The target is a bacterial protein containing a polymerase beta nucleotidyltransferase domain, and the sequence used may represent only one domain of it.

Target sequence: MSSFADQRKKRLRTELDRLVERLVALYQPERVIVFGSLAHDQVGDWSDLDIAVIKQTNLPFLDRLLEVSLLVKPKVAADIVVYTPQEYKDMKQDGGSFVDEIERGRVVYDAERASVA

The binder is a nanobody (VHH) of 123 residues, which starts as: QVQLQESGGGLVQAGGSLRLSCAASGRTSSIAAMGWFRQAPGKEREFVTAIEWSTGSPNYADSVKGRFTISRDNAKNTAYLQMNSLKPEDTAVYYCAGVVSRSDDGPRYRTYWGQGTQVTVSS

In silico complex, binder last:
């Protein structure tokens, strides 16, 4: 009864849960945001994960991507970007289609909300 | 979308040399970096080396500095790892990784992994 897109959606959701769990345990980010097709329930047969990670770090941008990939070891195709809180704040102030896309995403982890509980 | 084809692994005596290759194919609109990680039996996968694509600037894990050299061929979208003075502790599965940017969609990056190639250094 499930379409290929429904099966893909389930696989992406399962992987998202695993990825977030590993990020929280091993990386301790400030925030994790899923955006793109999964965030809007518009998953097609070949849709991928789009993840923005907010994490204070002194690493150069490309080094962050290699580090995160090593820590989470994605099992599906995933676009992951890592911004510091200040970089993300500046991006929001400057505006643009990419940051707007992230802002329309779904926050799936927030360290401040986790600590308030 | 992007495939990483690894080659060059095998069995070698301590002190010997091997050269690994990692060729990117498919939708390779812009490679930003490529590198190798390795995983020895019973250990976590660890960083070995990477090269920033635009500058050719390499970096190396301390355990391989002076023995390993990374290089790249822009025209072939291929990175090379020359491994000299091999030691038994270099025995591992070596995984190529690549970071590809998509400038048309803003600052999006995708990291791809190869399937790994076995390197075995006998004493």
């Amino acid at each position: 009864m499930s379409s290929f897109a429904d099966q893909r959606k389930k696989r992406l959701r399962t992987e998202l849960d695993r990825l977030v769990e590993r990020l929280v345990a091993l990386y301790q980010p400030e925030r994790v945001i899923v955006f793109g097709s999964l965030a809007h329930d518009q998953v097609g047969d070949w849709s991928d994960l789009d993840i923005a990670v907010i994490k204070q770090t002194n690493l150069p941008f490309l080094d962050r991507l290699l580090e995160v990939s090593l820590l989470v070891k994605p099992k599906v195709a995933a676009d992951i970007v890592v911004y510091t809180p200040q970089e993300y704040k500046d991006m929001k102030q400057d505006g643009g289609s990419f940051v707007d896309e992230i802002e329309r995403g779904r926050v799936v982890y927030d360290a401040e909300r986790a600590s308030v509980a | 979308q992007v495939q990483l084809q690894e080659s060059g692994g095998g069995l070698v005596q301590a002190g010997g040399s091997l050269r690994l290759s990692c060729a990117a194919s498919g939708r390779t609109s812009s490679i930003a970096a490529m590198g190798w990680f390795r995983q020895a039996p019973g250990k976590e996968r660890e960083f070995v080396t990477a090269i920033e694509w635009s500058t050719g600037s390499p970096n190396y894990a301390d355990s391989v500095k002076g023995r390993f050299t990374i290089s790249r061929d822009n025209a072939k979208n291929t990175a090379y790892l020359q491994m000299n003075s091999l030691k038994p502790e270099d025995t591992a599965v070596y995984y190529c990784a690549g970071v590809v940017s998509r400038s048309d969609d803003g600052p999006r990056y995708r990291t791809y992994w190869g399937q790994g190639t076995q390197v075995t250094v006998s004493s």

Residues are numbered sequentially along each chain, not by an antibody scheme. The site on the target includes a largely nonpolar helical stretch (Phe61, Leu62, Asp63, Leu65, Leu66, Ser69 and Leu70), strand and loop residues such as Asp48, Asp50 and Ala77 to Val81, and further helical residues such as Phe98 and Glu101. All structures and changes in binding described here are computed, and none is confirmed by measurement. The starting design, which the model cannot place reliably on the target, is the first incumbent.

Step 1 introduces Thr111→Ile in the binder's CDR3. Where this mutation is made, predicted affinity slips. Neither version settles into a reliable pose, so there are no contacts to explain the difference, and the starting design remains the incumbent.

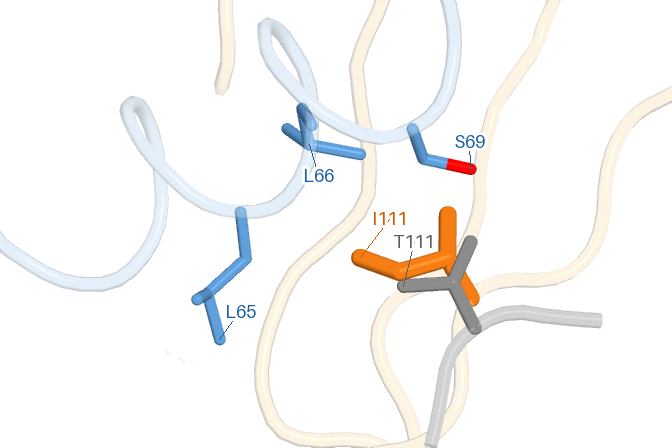
Thr111→Ile is shown with the old side chain in gray, the new one in orange, and target Leu65, Leu66 and Ser69 in blue. Dashes in these pictures mark polar contacts in a single prediction; the discussion ignores those that don't recur across predictions.

Step 2 tests Thr111→Val. Per the model, it probably enhances recognition of the target greatly. The binder now adopts a defined pose, with Val111 against the target's helical Leu65 and Ser69. Valine keeps the size of threonine but has a methyl in place of its hydroxyl. Since the larger isoleucine does not help, the position appears to suit a side chain that is both nonpolar and compact. Val111 is carried forward.

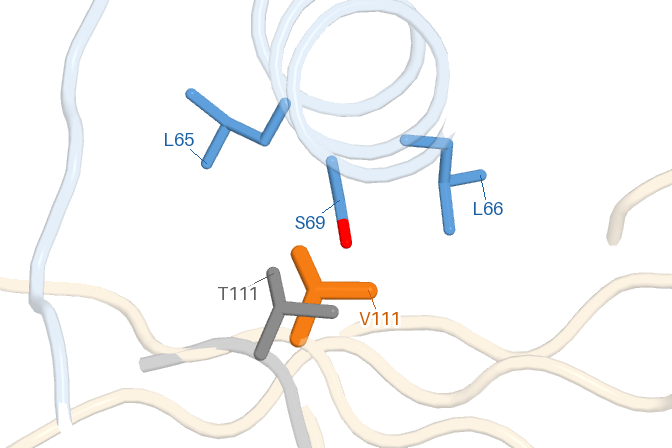
Thr111→Val is shown with target Leu65, Leu66 and Ser69.

Step 3 combines Arg102→Trp, Asp105→Gly, Arg110→Ala and Val111→Tyr, all in CDR3. The predicted effect on binding is strongly unfavorable. In the incumbent, Arg102 forms a salt bridge with target Asp79, Arg110 bridges Asp48 and Asp79 while resting on Ala77 and Ala78, and Val111 meets the helix; Asp105 has no steady partner. The variant has no reliable pose and is dropped. Lost charge pairing and crowding at position 111 are both plausible causes, but this step cannot separate them.

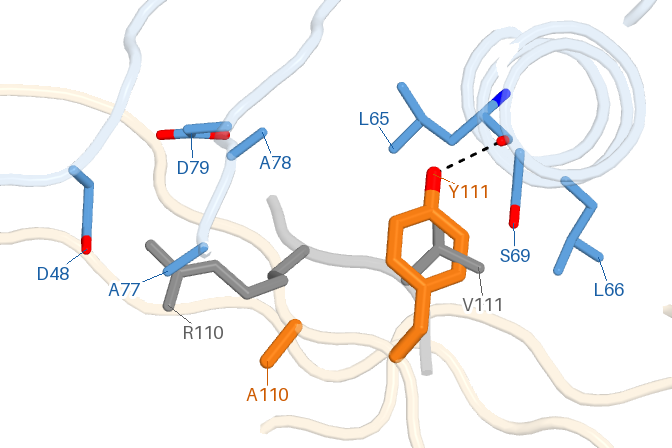
Val111→Tyr and Arg110→Ala are shown with target Asp48, Leu65, Leu66, Ser69 and Ala77 to Asp79.

Step 4 makes Ala33→Lys in CDR1, and predicted affinity climbs sharply. Alanine contacts only target Leu62, whereas lysine lies against both Leu62 and Leu66 and forms a salt bridge with Asp63. Lysine probably suits this spot because its hydrocarbon stem can cover the leucines while its charged tip reaches the neighboring carboxylate. The variant becomes the incumbent.

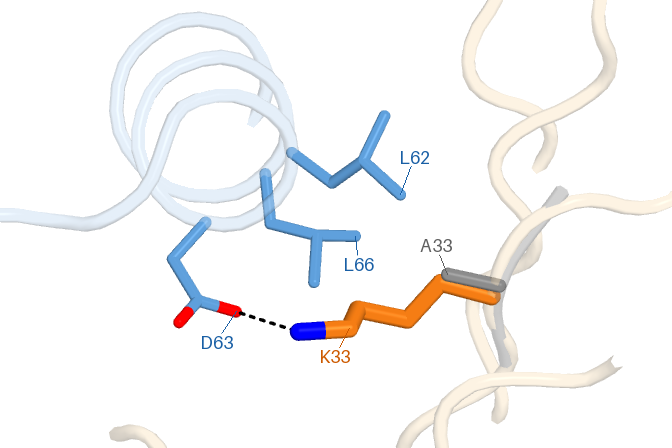
Ala33→Lys is shown with target Leu62, Asp63 and Leu66.

Step 5 tests Ser29→Phe, also in CDR1, which by the model's estimate probably leaves recognition of the target intact. Neither side chain makes a lasting contact with the target, so the added ring has no evident partner. Elsewhere, the binder's Trp113 loses its packing against target Ser69, with little apparent consequence. The mutation is not adopted at this step.

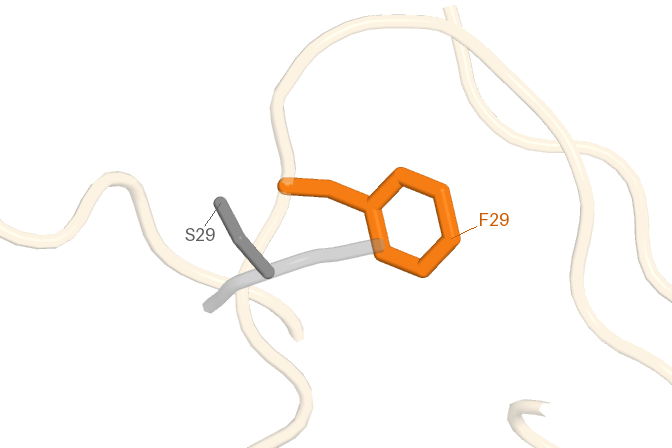
Ser29→Phe is shown with the old binder laid onto the new pose and no target residue close enough to draw.

Step 6 joins Glu52→Val in CDR2 with Ala97→Val, Pro107→Trp and Arg110→Val in CDR3. The computed effect on binding is strongly unfavorable. Beforehand, Glu52 and Ala97 only graze target Leu62 and Leu66, respectively, Pro107 rests on Phe98, and Arg110 pairs with Asp48 and Asp79. Afterward, the binder cannot be placed with confidence. Loss of Arg110 is a suspect shared with step 3, although any of the mutations may contribute, and none is kept.

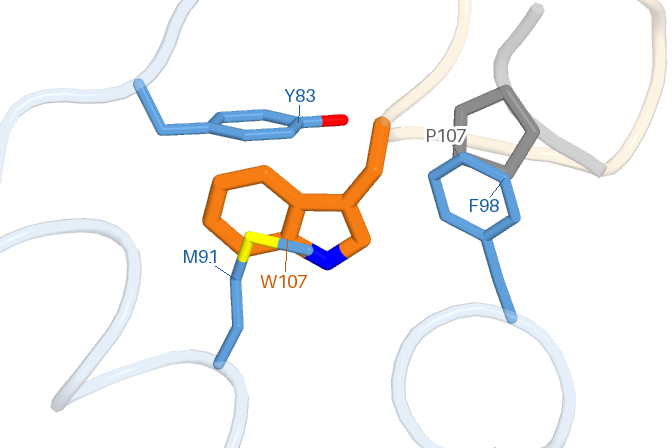
Pro107→Trp is shown with target Tyr83, Met91 and Phe98.

Step 7 makes Arg110→Gln alone, and predicted affinity falls steeply. Besides its salt bridges to target Asp48 and Asp79, the arginine lies against Ala77 and donates a hydrogen bond to the backbone of Ala78. Glutamine only brushes these residues. A shorter, neutral side chain apparently cannot engage this acidic patch, even though it is polar. Arg110 stays.

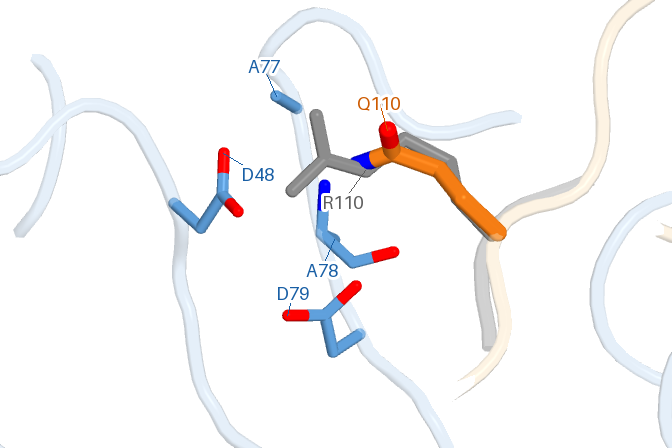
Arg110→Gln is shown with target Asp48, Ala77, Ala78 and Asp79.

Step 8 tests Tyr109→Gln in CDR3. Per the model, it probably impairs recognition of the target severely. Tyrosine nestles against target Phe61, Leu62 and Leu65, while the glutamine variant has no dependable pose. The broad aromatic ring likely covers this nonpolar helical surface in a way that a flexible amide cannot, and the incumbent stands.

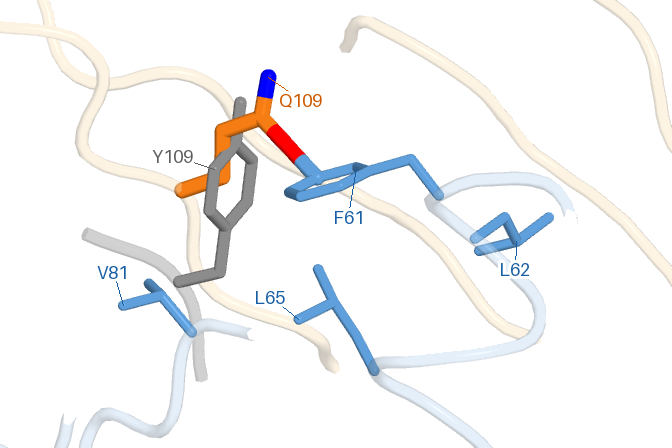
Tyr109→Gln is shown with target Phe61, Leu62, Leu65 and Val81.

Step 9 introduces Lys33→Arg in CDR1, with a strongly unfavorable predicted effect on binding. Arginine retains the contact with target Leu62 and the salt bridge to Asp63, but it leans on Asp63 and no longer on Leu66. Positive charge alone therefore seems insufficient here, and the fit of lysine across both leucines may be what distinguishes it from arginine and alanine alike. Lys33 is retained.

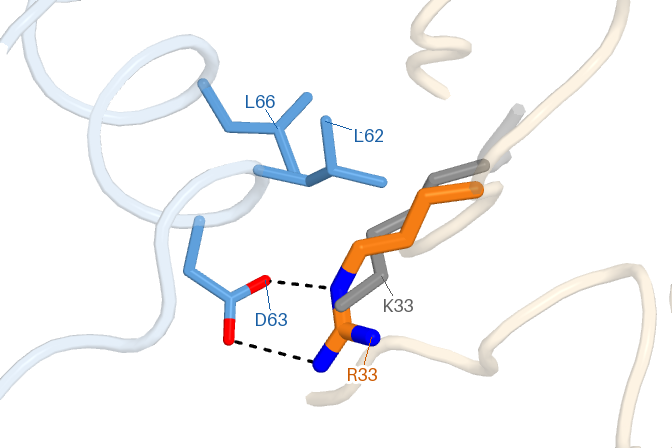
Lys33→Arg is shown with target Leu62, Asp63 and Leu66.

Step 10 makes Tyr109→Arg, and modelled affinity drops sharply. Of the tyrosine's partners on the target, arginine keeps Leu65 but gives up Phe61 and Leu62, and the binder's Lys33 also loses contact with Leu66. As with glutamine, a flexible side chain with a polar end appears to be a poor substitute for a ring on this hydrophobic patch. The variant is set aside.

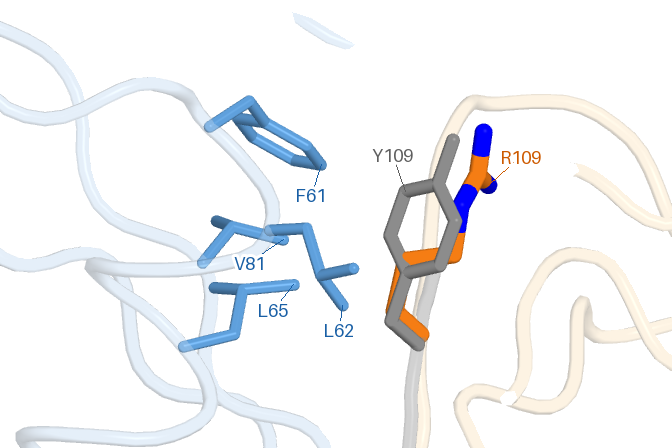
Tyr109→Arg is shown with target Phe61, Leu62, Leu65 and Val81.

Step 11 tests Arg110→Leu, which according to the model probably impairs recognition to a large degree. The arginine's network with target Asp48, Ala77, Ala78 and Asp79 gives way to a complex with no reliable pose. Leucine's side chain offers neither a charge nor a hydrogen bond donor, so nonpolar bulk seems ill suited to these aspartates. The incumbent is unchanged.

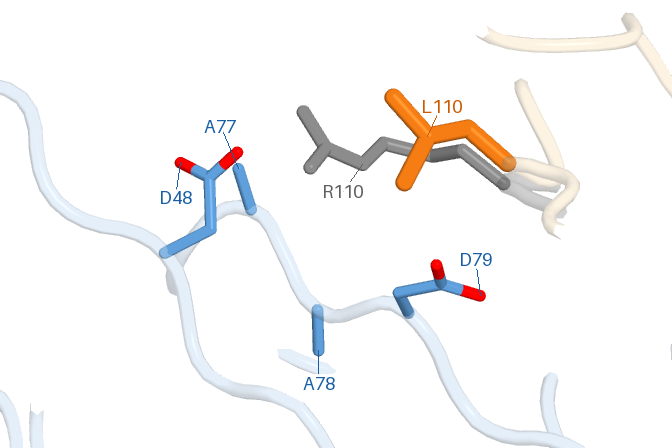
Arg110→Leu is shown with target Asp48, Ala77, Ala78 and Asp79.

Step 12 combines Ser29→Phe in CDR1, Pro58→Ala in CDR2, and Asp104→Pro and Pro107→Arg in CDR3. The predicted effect on binding is favorable. Positions 29, 58 and 104 have no steady contact with the target before or after, and Arg107 lies against target Phe98 as the proline did. The contacts thus do not explain the gain. A more positive CDR3 near an acidic site, or altered loop flexibility, could contribute, but no single mutation can be credited. All four pass into the new incumbent.

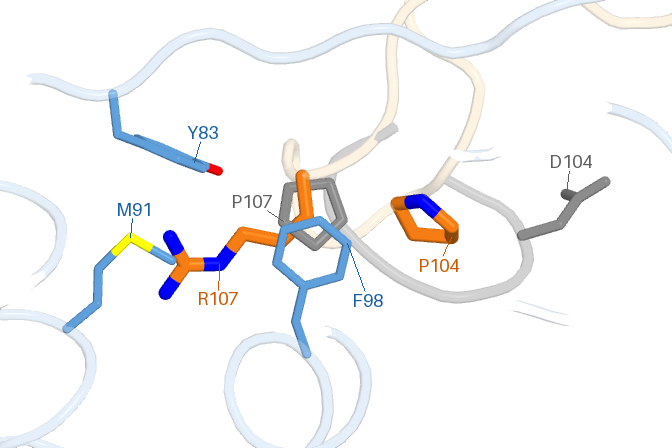
Pro107→Arg and Asp104→Pro are shown with target Tyr83, Met91 and Phe98.

Step 13 introduces Arg108→Ser in CDR3. Where this mutation is made, predicted affinity declines. Arginine forms salt bridges with target Asp50 and Glu101 and rests against Phe98, whereas serine only grazes Asp79. Serine presumably lacks both the reach and the charge for this second group of acidic residues, so Arg108 is kept.

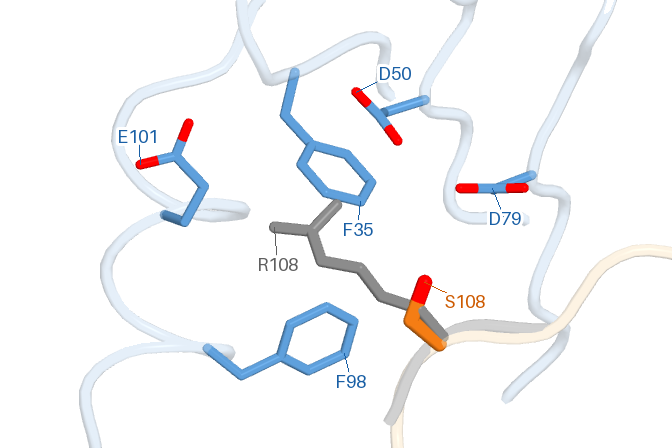
Arg108→Ser is shown with target Phe35, Asp50, Asp79, Phe98 and Glu101.

Step 14 tests Ala97→Met in CDR3. Per the model, it probably impairs recognition severely. Methionine packs against target Leu66, which alanine hardly reaches, and the binder's Val111 gains contact with that leucine too. However, binder Lys33 and Phe37 both lose Leu66, and Ala32 loses Leu62. The larger side chain seems to gain its contact by displacing neighbors that already fit the helix. Ala97 remains.

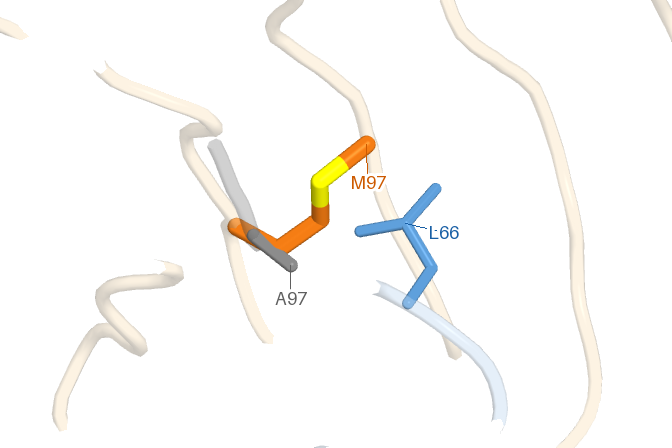
Ala97→Met is shown with target Leu66.

Step 15 introduces Val99→Ser in CDR3, and the computed effect on binding is unfavorable. Valine sits against target Leu66, while serine makes only glancing contact with Leu62 and Leu66. New packing of binder Glu52 on Leu62 and of Val111 on Leu66 does not make up the difference. The leucine surface probably prefers valine's methyl groups to a small hydroxyl side chain, and the mutation is discarded.

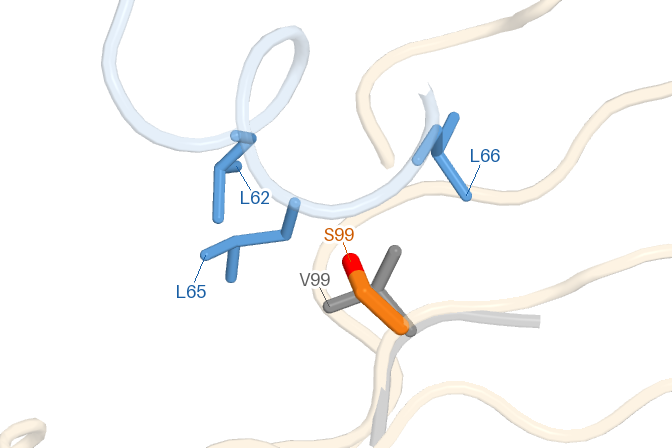
Val99→Ser is shown with target Leu62, Leu65 and Leu66.

Step 16 makes Ala97→Pro, Arg107→Lys, Tyr109→Asn and Arg110→Thr together in CDR3, and predicted affinity falls steeply. Pro97 meets target Leu66 and Lys107 keeps the contact with Phe98, but Asn109 retains only Leu65, and Thr110 offers a hydrogen bond to Asp79 in place of the salt bridges. Binder Phe37 also loses Leu66. The earlier single mutations make positions 109 and 110 likely contributors, though their shares here are unknown. The incumbent stands.

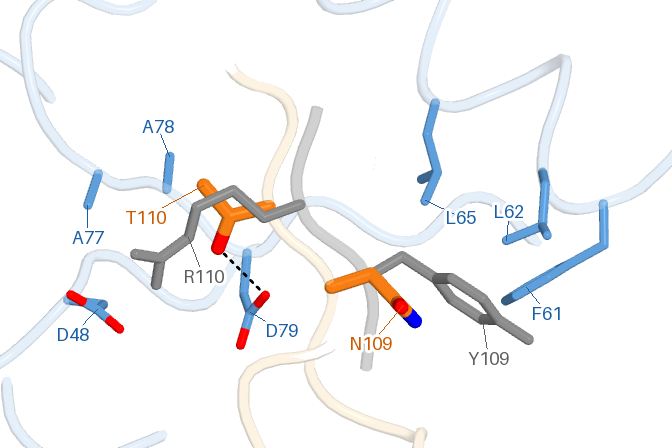
Tyr109→Asn and Arg110→Thr are shown with target Asp48, Phe61, Leu62, Leu65 and Ala77 to Asp79.

Step 17 tests Arg110→Lys, which in the model probably impairs recognition greatly. Lysine still forms salt bridges with target Asp48 and Asp79 and packs against them and Ala77, but the contact with Ala78 disappears. So modest a change explains the large loss only in part. Arginine's flat guanidinium group may provide a shape and a spread of hydrogen bond donors that an amine cannot match. Arg110 is retained.

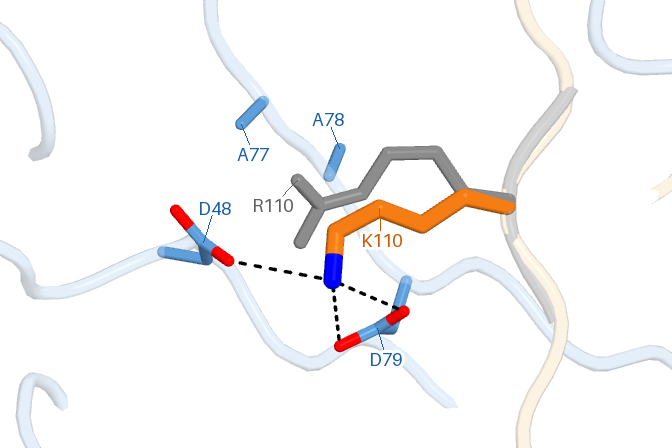
Arg110→Lys is shown with target Asp48, Ala77, Ala78 and Asp79.

Step 18 introduces Val99→Arg, whose predicted effect on binding is strongly unfavorable. Valine rests on target Leu66, whereas the arginine variant cannot be placed reliably. A long, charged side chain is probably hard to accommodate among the target's leucines, which together with the serine result suggests a preference for a compact nonpolar residue. The variant is not adopted.

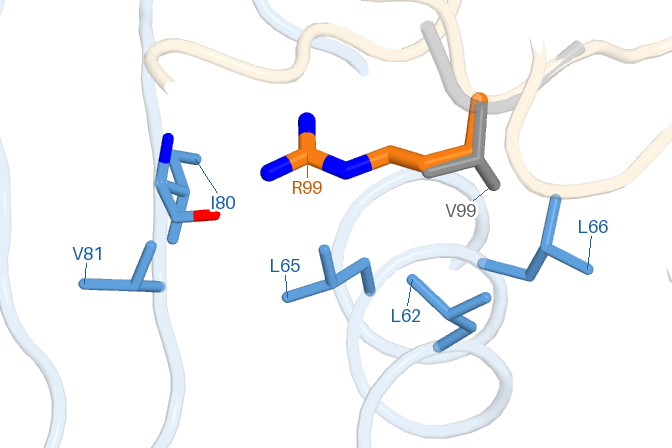
Val99→Arg is shown with target Leu62, Leu65, Leu66, Ile80 and Val81, with the variant laid onto the earlier design's pose.

The best design overall is the incumbent established at step 12, which carries Ser29→Phe, Ala33→Lys, Pro58→Ala, Asp104→Pro, Pro107→Arg and Thr111→Val. It is predicted to bind far better than the starting design, and its interface is modelled with confidence.

Final sequence: QVQLQESGGGLVQAGGSLRLSCAASGRTFSIAKMGWFRQAPGKEREFVTAIEWSTGSANYADSVKGRFTISRDNAKNTAYLQMNSLKPEDTAVYYCAGVVSRSPDGRRYRVYWGQGTQVTVSS

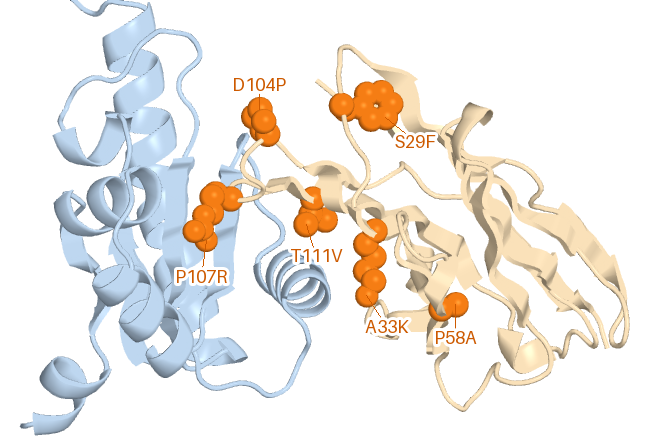
The final complex is shown with the target in pale blue, the binder in pale orange, and the side chains that differ from the start as orange spheres.

The predictions favor a binder that covers the target's nonpolar helix with closely fitting side chains. That means an aromatic tyrosine at binder position 109 against target Phe61, Leu62 and Leu65, a compact valine at 111 against Leu65 and Ser69, and another valine at 99 against Leu66. At 33 they favor lysine, which spans Leu62 and Leu66 and pairs with Asp63, and at 97 a small alanine that seems to leave room for its neighbors. Binder Ala32 and the framework residues Phe37, Arg45 and Trp113 complete this face, although none is tested by mutation.

Opposite the target's acidic residues, the predictions favor arginines in CDR3. Binder Arg110 engages Asp48 and Asp79, and no replacement tried, even lysine, comes close to it. Arg108 pairs with Asp50 and Glu101. Arg102 adds salt bridges to Asp48 and Asp79 and Arg107 lies on Phe98, but their individual contributions are not isolated.

The changes to avoid, by these predictions, are removing the arginines at 108 and 110, placing polar or charged substitutes at 99 and 109, and adding bulk at 97 or 111. Lysine and arginine are not interchangeable at 33 or 110, where the modelled interface appears to depend on the shape of a side chain as well as its charge.